The binder covers a patch of Ribonuclease HII from Verrucomicrobiota where a strand lies among helices and loops. Nonpolar side chains, small glycines and alanines, and several charged residues share this surface. Every structure and binding effect described here is a model prediction, and none should be taken as an experimental finding.

Target sequence: MPDLALESHHRLNGCLRIAGVDEAGRGPLAGPVVAAAVILPADYQHARLNDSKKLTAAVRGELHAEITGDDRILSAFALATVEEIDRLNILRATHLAMARAVEALVVKAGGAPDMVLIDGLPVRNFAWPQQAVVKGDSLSLSIAAASIIAKVERDRIMHGLDAGFPHYGFAGHKGYGTAAHLAALQDHGPSPHHRRSFQPVAQLTLAL

Starting design, a helical minibinder of 74 residues: MRKFRAAFREAGIELSPELERALRRVERAARERGITEFTPRTAGFFAAQLLVEAPELRSSNPKLQALLDRLLSQ

Each step applies several edits to the running best, initially the starting design. Edited residues always belong to the binder, and the residues they touch to the target.

## Step 1

Ile35Trp/Arg58Val/Gln65Val alters a loop and two helices. Ile35 rests on the target's Ala163, Arg58 lies against Phe77 and hydrogen-bonds to its backbone, and Gln65 grazes Ala104 and Lys108.

The variant is inferior by the score and is dropped. Trp35 keeps Ala163 and Val65 reaches Phe77, but Val58 has no lasting contact, a loss that may outweigh the gain.

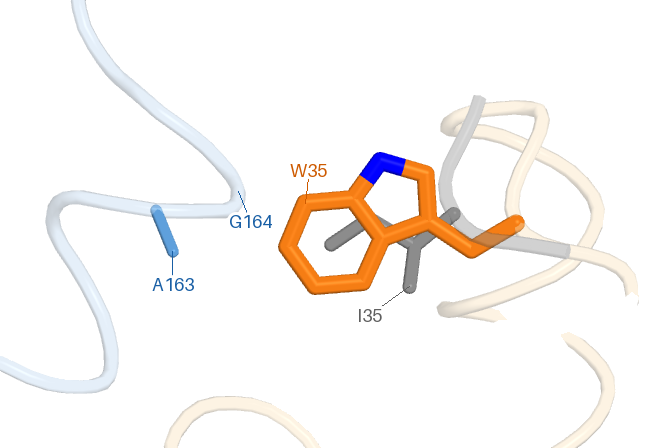
Ile35Trp beside the target's Ala163 and Gly164, with the old side chain gray, the new one orange and target residues blue. In every panel, a dashed line is a polar contact in that particular model; the text follows the consensus of the predictions, so the two can differ.

## Step 2

In Ala47Met/Pro62Ala/Leu68Met, only Pro62, in helix 5, starts with a steady partner, the target's Val107.

These edits are predicted to be very harmful. The binder cannot be placed reliably on the target, so any reason is a guess: the methionines might disturb its own packing, or the rigid proline might help position helix 5.

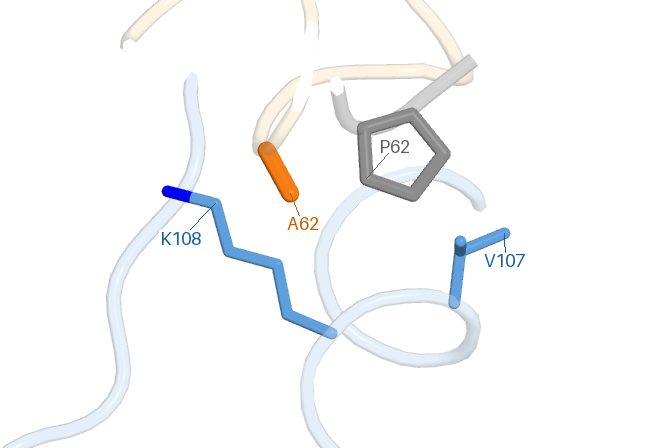
Pro62Ala, overlaid on the earlier pose, near the target's Val107 and Lys108.

## Step 3

Arg41Asp/Leu51Ala/Arg58Phe reverses a loop charge that has no steady partner, shortens the leucine lying on the target's Ile157, and replaces the arginine bonded to the Phe77 backbone.

By the score, the result is far inferior, with no dependable binding geometry. Alanine offers less nonpolar surface and a phenylalanine side chain cannot donate a hydrogen bond; either could matter.

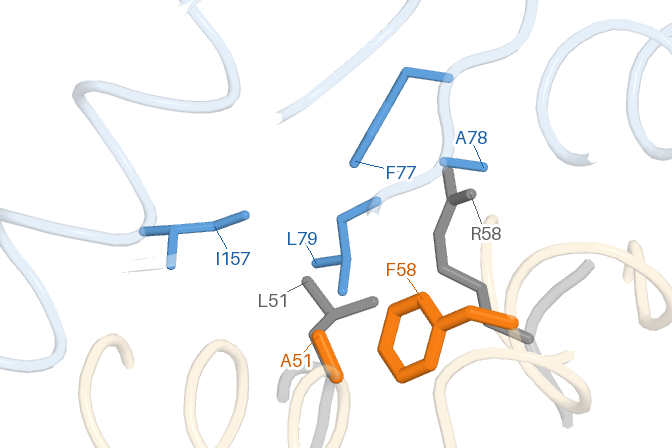
Arg58Phe and Leu51Ala, overlaid on the earlier pose, with the target's Phe77, Leu79 and Ile157.

## Step 4

Phe45, in helix 3, spreads across the target's Gly160, Gly164 and Phe165. In helix 4, Pro55 meets Leu79 and Thr81, and Arg58 meets Phe77. Phe45Leu/Pro55Ala/Arg58Pro changes all three.

The set is predicted to be strongly harmful and leaves the binder's placement uncertain. Leucine may cover the glycines less well than a flat ring, and proline, lacking a backbone NH, may distort helix 4.

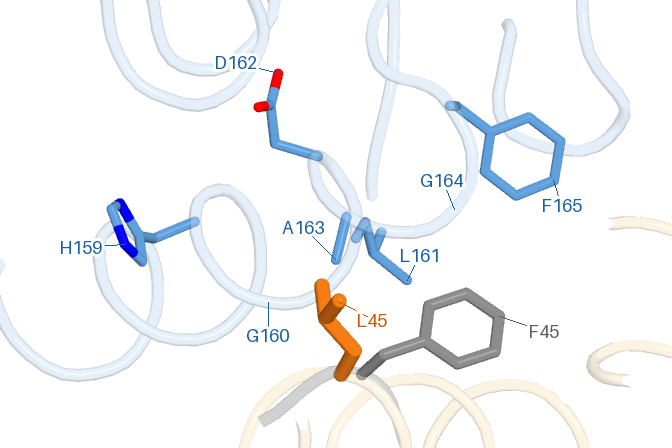
Phe45Leu, overlaid on the earlier pose, against the target's His159 to Phe165.

## Step 5

Next comes Val52Leu/Ser59Ala/Asp69Ser. Val52, in helix 3, touches the target's Pro32; Ser59 brushes Arg100, Ala104 and Val107; and Asp69, in helix 5, sits near the similarly negative Glu153.

This design is superior by the score and becomes the running best. Leu52 keeps Pro32 and extends to Leu79 and Leu161, Ala59 settles on Ala104, and Ser69 makes only light contact. The binder's Arg58 loses its hydrogen bond. Fuller nonpolar packing and relief of charge repulsion probably help, though their shares cannot be separated.

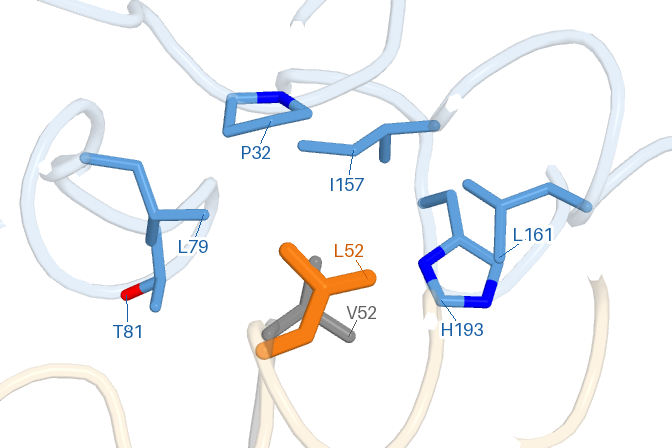
Val52Leu among the target's Pro32, Leu79, Ile157 and Leu161.

## Step 6

Arg33Leu/Pro55Arg/Arg58Lys replaces a helix 2 arginine that lies on the target's Gly164 and Phe165 and hydrogen-bonds to the Gly164 backbone. Pro55 currently touches Thr81 and Arg100, and Arg58 touches Ala78.

The variant is far inferior by the score, and its contacts cannot be trusted. Leucine cannot make the side-chain hydrogen bond, and Arg55 might be repelled by the target's Arg100.

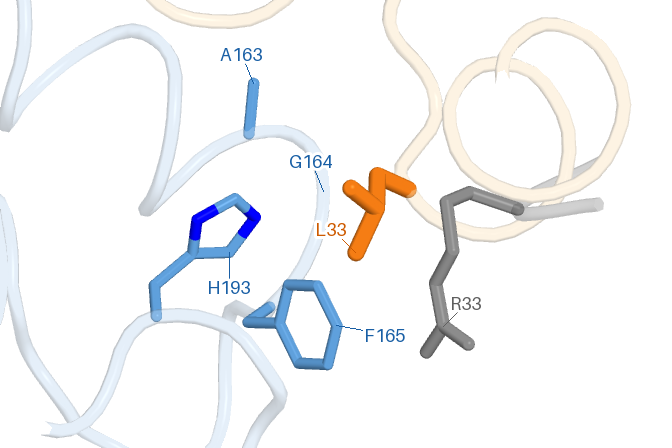
Arg33Leu near the target's Ala163, Gly164 and Phe165.

## Step 7

Gly44 skims the target's Gly160, Pro55 lies against Thr81 and Arg100, and Glu56 forms a salt bridge with Arg100. The edits are Gly44Tyr/Pro55Ile/Glu56Gln.

Together they are predicted to be very harmful, and no clear complex emerges. A tyrosine may not fit where glycine approaches the target, while neutral glutamine gives up the charge pair.

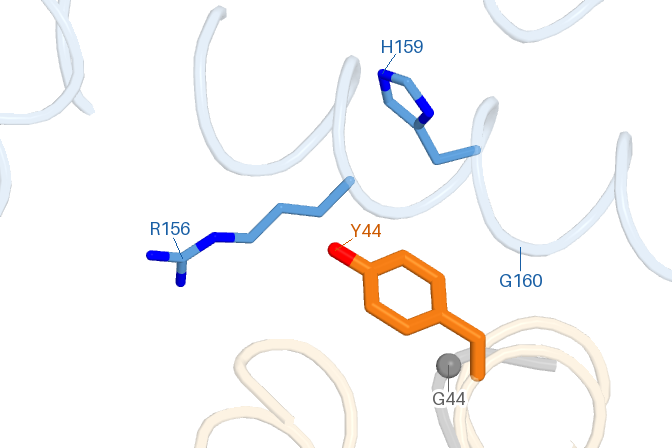
Gly44Tyr facing the target's Arg156, His159 and Gly160.

## Step 8

Ile35Ala/Arg58Lys/Leu72Lys edits the residues touching the target's Ala163 and Ala78, along with the helix 5 leucine that covers Arg156 and Ile157.

The design is far inferior by the score and has no convincing placement. One plausible cost is lysine's positive charge beside an arginine and a nonpolar isoleucine.

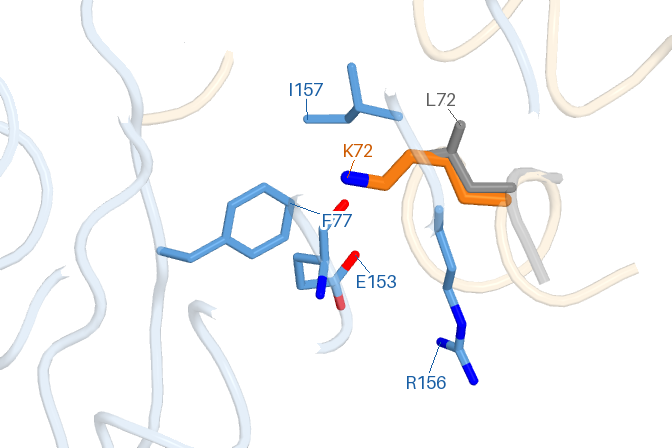
Leu72Lys, overlaid on the earlier pose, with the target's Glu153, Arg156 and Ile157.

## Step 9

Leu51Glu/Leu52Phe/Gln65Ile/Ser69Thr works along the target's strand. Leu51 touches Phe77 and Ile157, and Leu52 touches Pro32, Leu79 and Leu161. Gln65 lies on Ala76 and Phe77, bonding to the latter's backbone, while Ser69 grazes Phe77, Glu153 and Arg156.

This combination is predicted to be severely harmful. Without a reliable complex, the cause can only be inferred: Glu51 may bury a charge among nonpolar groups, and Phe52 may be too bulky.

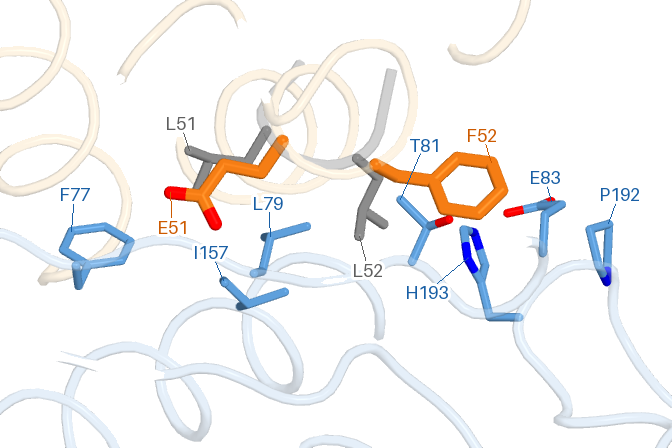
Leu52Phe and Leu51Glu, overlaid on the earlier pose, near the target's Phe77, Leu79 and Ile157.

## Step 10

Arg33Tyr/Pro55Thr/Gln65Met/Ser73Asp replaces the side chains bonded to the target's backbone at Gly164 and Phe77, the proline on Thr81 and Arg100, and the serine on Arg156.

By the score, this variant is far inferior. Tyr33 and Met65 stay in contact but lack the hydrogen bonds, and Thr55 only skims the surface. Asp73 gains a salt bridge with Arg156, apparently too little to compensate.

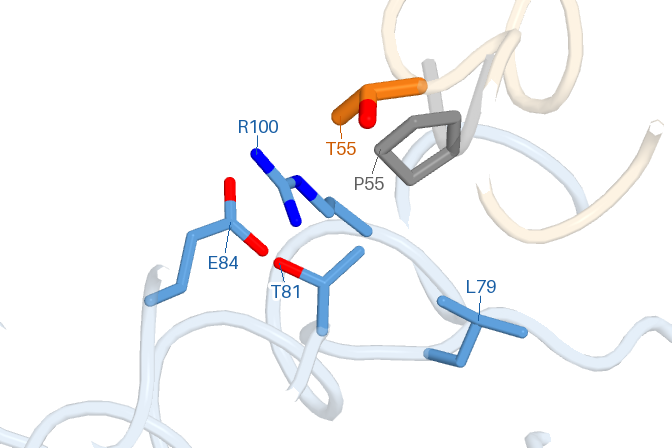
Pro55Thr beside the target's Thr81, Glu84 and Arg100.

## Step 11

Ala48, in helix 3, nestles against the target's Ile157 and Leu161. Ala48Ile/Pro55Val/Arg58Met/Leu72Arg enlarges it and also replaces the proline on Thr81 and Arg100, the arginine on Ala78, and the leucine on Arg156 and Ile157.

The edits are predicted to be very harmful, leaving the binding mode unresolved. Ile48 may crowd a close approach, and Arg72 would face a like charge in Arg156.

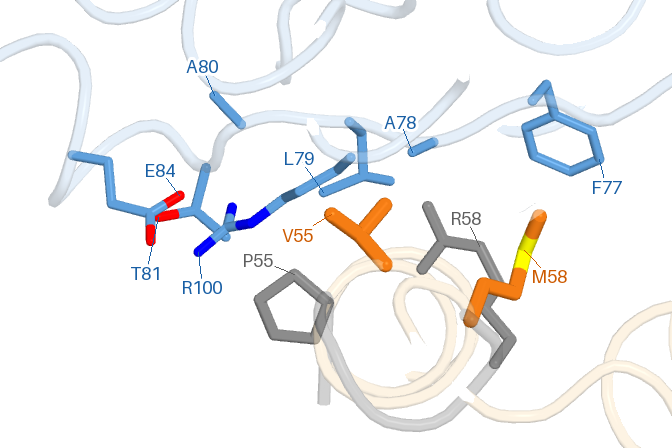
Pro55Val and Arg58Met, overlaid on the earlier pose, with the target's Phe77 to Thr81 and Arg100.

## Step 12

Before Glu56Asp/Ala59Ser/Ser69Asp/Ser73Trp, Glu56 pairs with the target's Arg100, Ala59 rests on Ala104, Ser69 lies near Glu153, and Ser73 touches Arg156.

The result is far inferior by the score. Asp56 keeps the salt bridge but loses its packing, Ser59 stays on Ala104, and Trp73 adds Val152. The binder's Pro55 shifts from Thr81 and Arg100 to Leu79. Asp69 again puts a negative charge beside Glu153, a likely part of the cost.

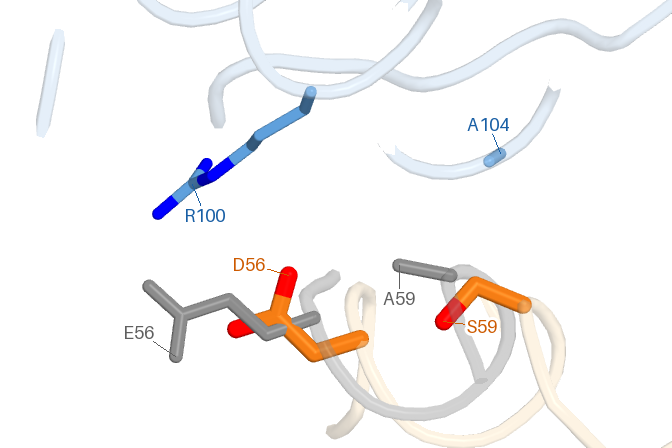
Ala59Ser and Glu56Asp facing the target's Arg100 and Ala104.

## Step 13

Leu51Val/Arg58Met/Gln65Ile changes the leucine on the target's Phe77 and Ile157, the arginine on Ala78, and the glutamine bonded to the Phe77 backbone.

The set is predicted to be harmless but no advance, so the running best stays. Val51 touches Leu79 and Ile157, while Met58 and Ile65 both meet Phe77. Nonpolar packing along the strand may offset the lost hydrogen bond.

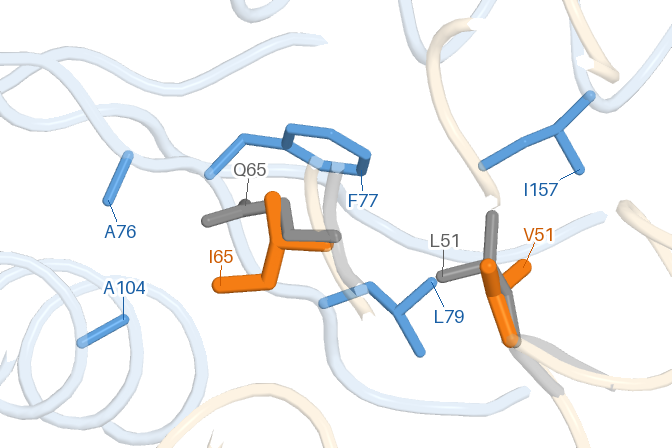
Gln65Ile and Leu51Val with the target's Phe77, Leu79 and Ile157.

## Step 14

With Ile35Asn/Pro55His/Ala59Tyr, polar groups replace the isoleucine on the target's Ala163, the proline on Thr81 and Arg100, and the alanine on Ala104.

The score is about level, and the edits are not kept. Asn35 hydrogen-bonds to the Ala163 backbone, His55 meets Leu79 and Arg100, and Tyr59 spans Ala78 and Ala104. The binder's Pro62 leaves Val107 and Lys108, so gains and losses may cancel.

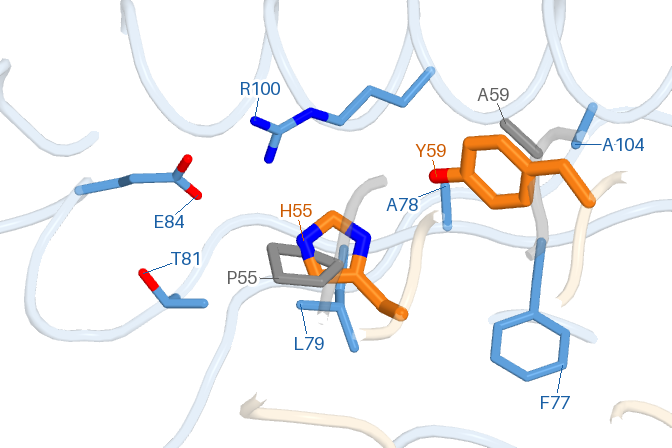
Ala59Tyr and Pro55His near the target's Ala78, Leu79, Arg100 and Ala104.

## Step 15

Arg33Leu/Ile35Phe/Ser69Asp/Gln74Thr alters the arginine bonded to the target's Gly164, the isoleucine on Ala163, the serine near Glu153, and a terminal residue without a steady partner.

These changes are predicted to be strongly harmful. Phe35 covers Ala163 and Gly164, but Leu33 retains only Phe165, and Thr74 remains free. The missing hydrogen bond and renewed repulsion between Asp69 and the target's Glu153 are the likeliest costs.

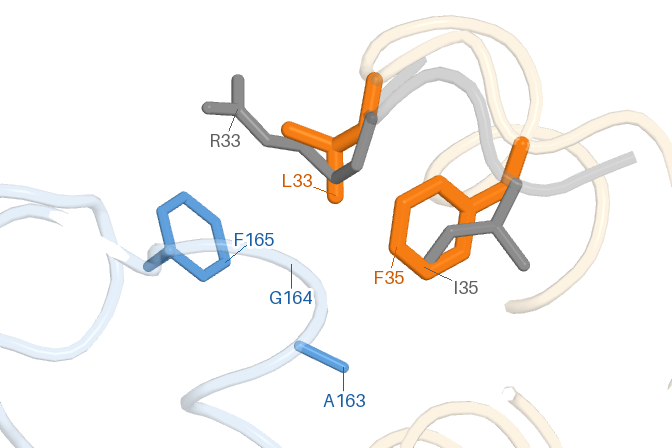
Arg33Leu and Ile35Phe against the target's Ala163, Gly164 and Phe165.

## Step 16

Ala43Gln/Gln49Met/Leu51Met lies wholly in helix 3. Ala43 has no lasting contact, Gln49 brushes the target's Leu161 and His193, and Leu51 sits on Phe77 and Ile157.

The edits are predicted to be helpful and pass into the running best. Met49 now rests against Leu161 and His193, Met51 keeps the leucine's partners, and Gln43 stays off the target. The hydrogen bond to Phe77 switches from the binder's Gln65 to Arg58. Flexible, nonpolar methionine probably suits this surface, though no edit is tested alone.

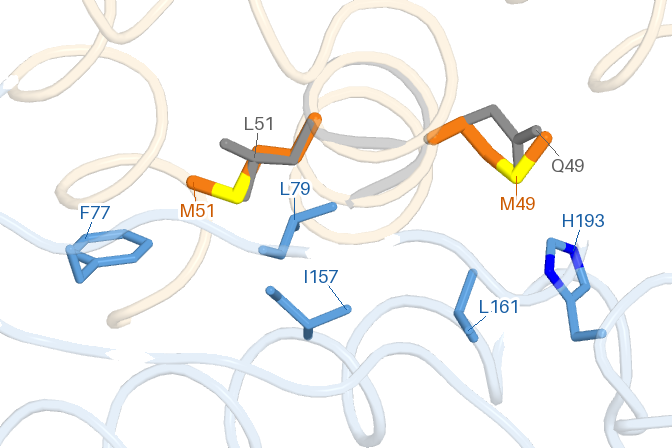
Leu51Met and Gln49Met with the target's Phe77, Ile157, Leu161 and His193.

## Step 17

Arg41 grazes the target's Ala163, Glu56 pairs with Arg100, Leu72 covers Arg156 and Ile157, and Ser73 touches Arg156. This step makes Arg41Leu/Glu56Tyr/Leu72Lys/Ser73Thr.

The variant is far inferior by the score. Leu41 and Thr73 keep their predecessors' contacts, but Tyr56 only brushes Arg100, and Lys72 leaves Ile157 while pairing with Glu153. The new salt bridge seemingly cannot repay the loss of the old one and of nonpolar packing.

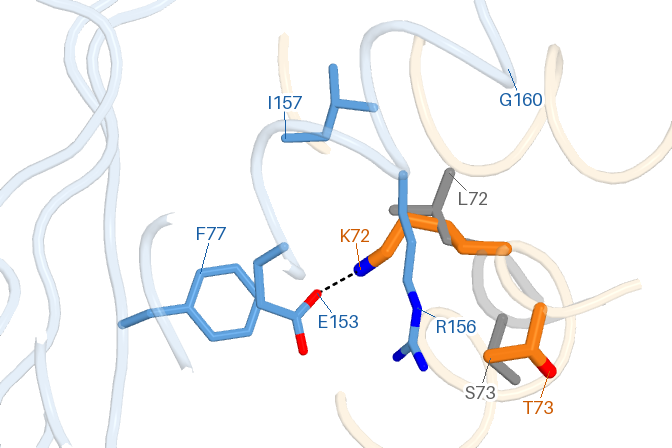
Leu72Lys and Ser73Thr beside the target's Glu153, Arg156 and Ile157.

## Step 18

In Leu15Ile/Ala29Ser/Arg58Leu/Ser73Ala, the first two positions have no steady target contact. Arg58 lies on the target's Phe77 and bonds to its backbone, and Ser73 touches Arg156.

Superior by the score, this design becomes the running best. Leu58 meets Leu79, while Ala73 only skims Arg156. The binder's Gln65 regains its hydrogen bond to Phe77, and Ser69 now rests on that residue too. The benefit may come from adding nonpolar contact while keeping the strand's backbone bonded, but the edits away from the interface could also contribute.

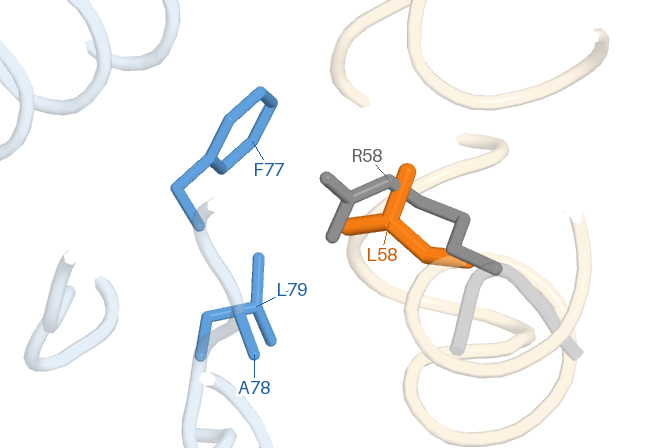
Arg58Leu along the target's Phe77, Ala78 and Leu79.

## What this target wants

The step 18 design is the overall best, far superior to the start by the score, with a confidently predicted interface. It carries the edits from steps 5, 16 and 18.

Final sequence: MRKFRAAFREAGIEISPELERALRRVERSARERGITEFTPRTQGFFAAMLMLEAPELLASNPKLQALLSRLLAQ

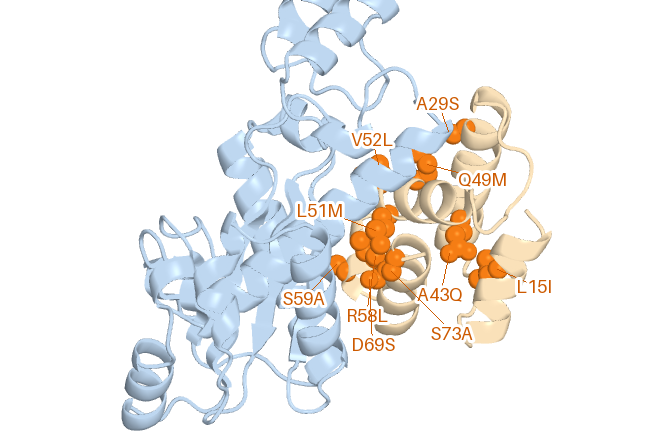
The final complex, with the target pale blue, the binder pale orange and side chains that differ from the start as orange spheres.

Because edits always come in groups, the preferences at single positions are inferences. The predictions favor a nonpolar face on binder helix 3. Aromatic Phe45 lies over the target's Gly160 and Gly164, and small Ala48 fits against Ile157 and Leu161. Methionines at 49 and 51 and leucine at 52 together reach the target's Pro32, Phe77, Leu79, Ile157, Leu161 and His193. Binder Ile35, Pro55, Leu58, Pro62 and Leu72 extend this packing.

Around it, the predictions favor polar side chains with specific partners: binder Arg33 bonded to the target's Gly164 backbone, Glu56 paired with Arg100, and neutral Ser69 hydrogen-bonded to Glu153. Binder Gln65 bonds to the Phe77 backbone, although step 13 suggests that nonpolar packing can stand in there.

The predictions disfavor designs with aspartate at binder position 69, a negative charge at 51, a positive charge at 72, or added bulk at 44 and 48. They also argue against giving up Arg33 or Glu56, even when a new salt bridge appears elsewhere.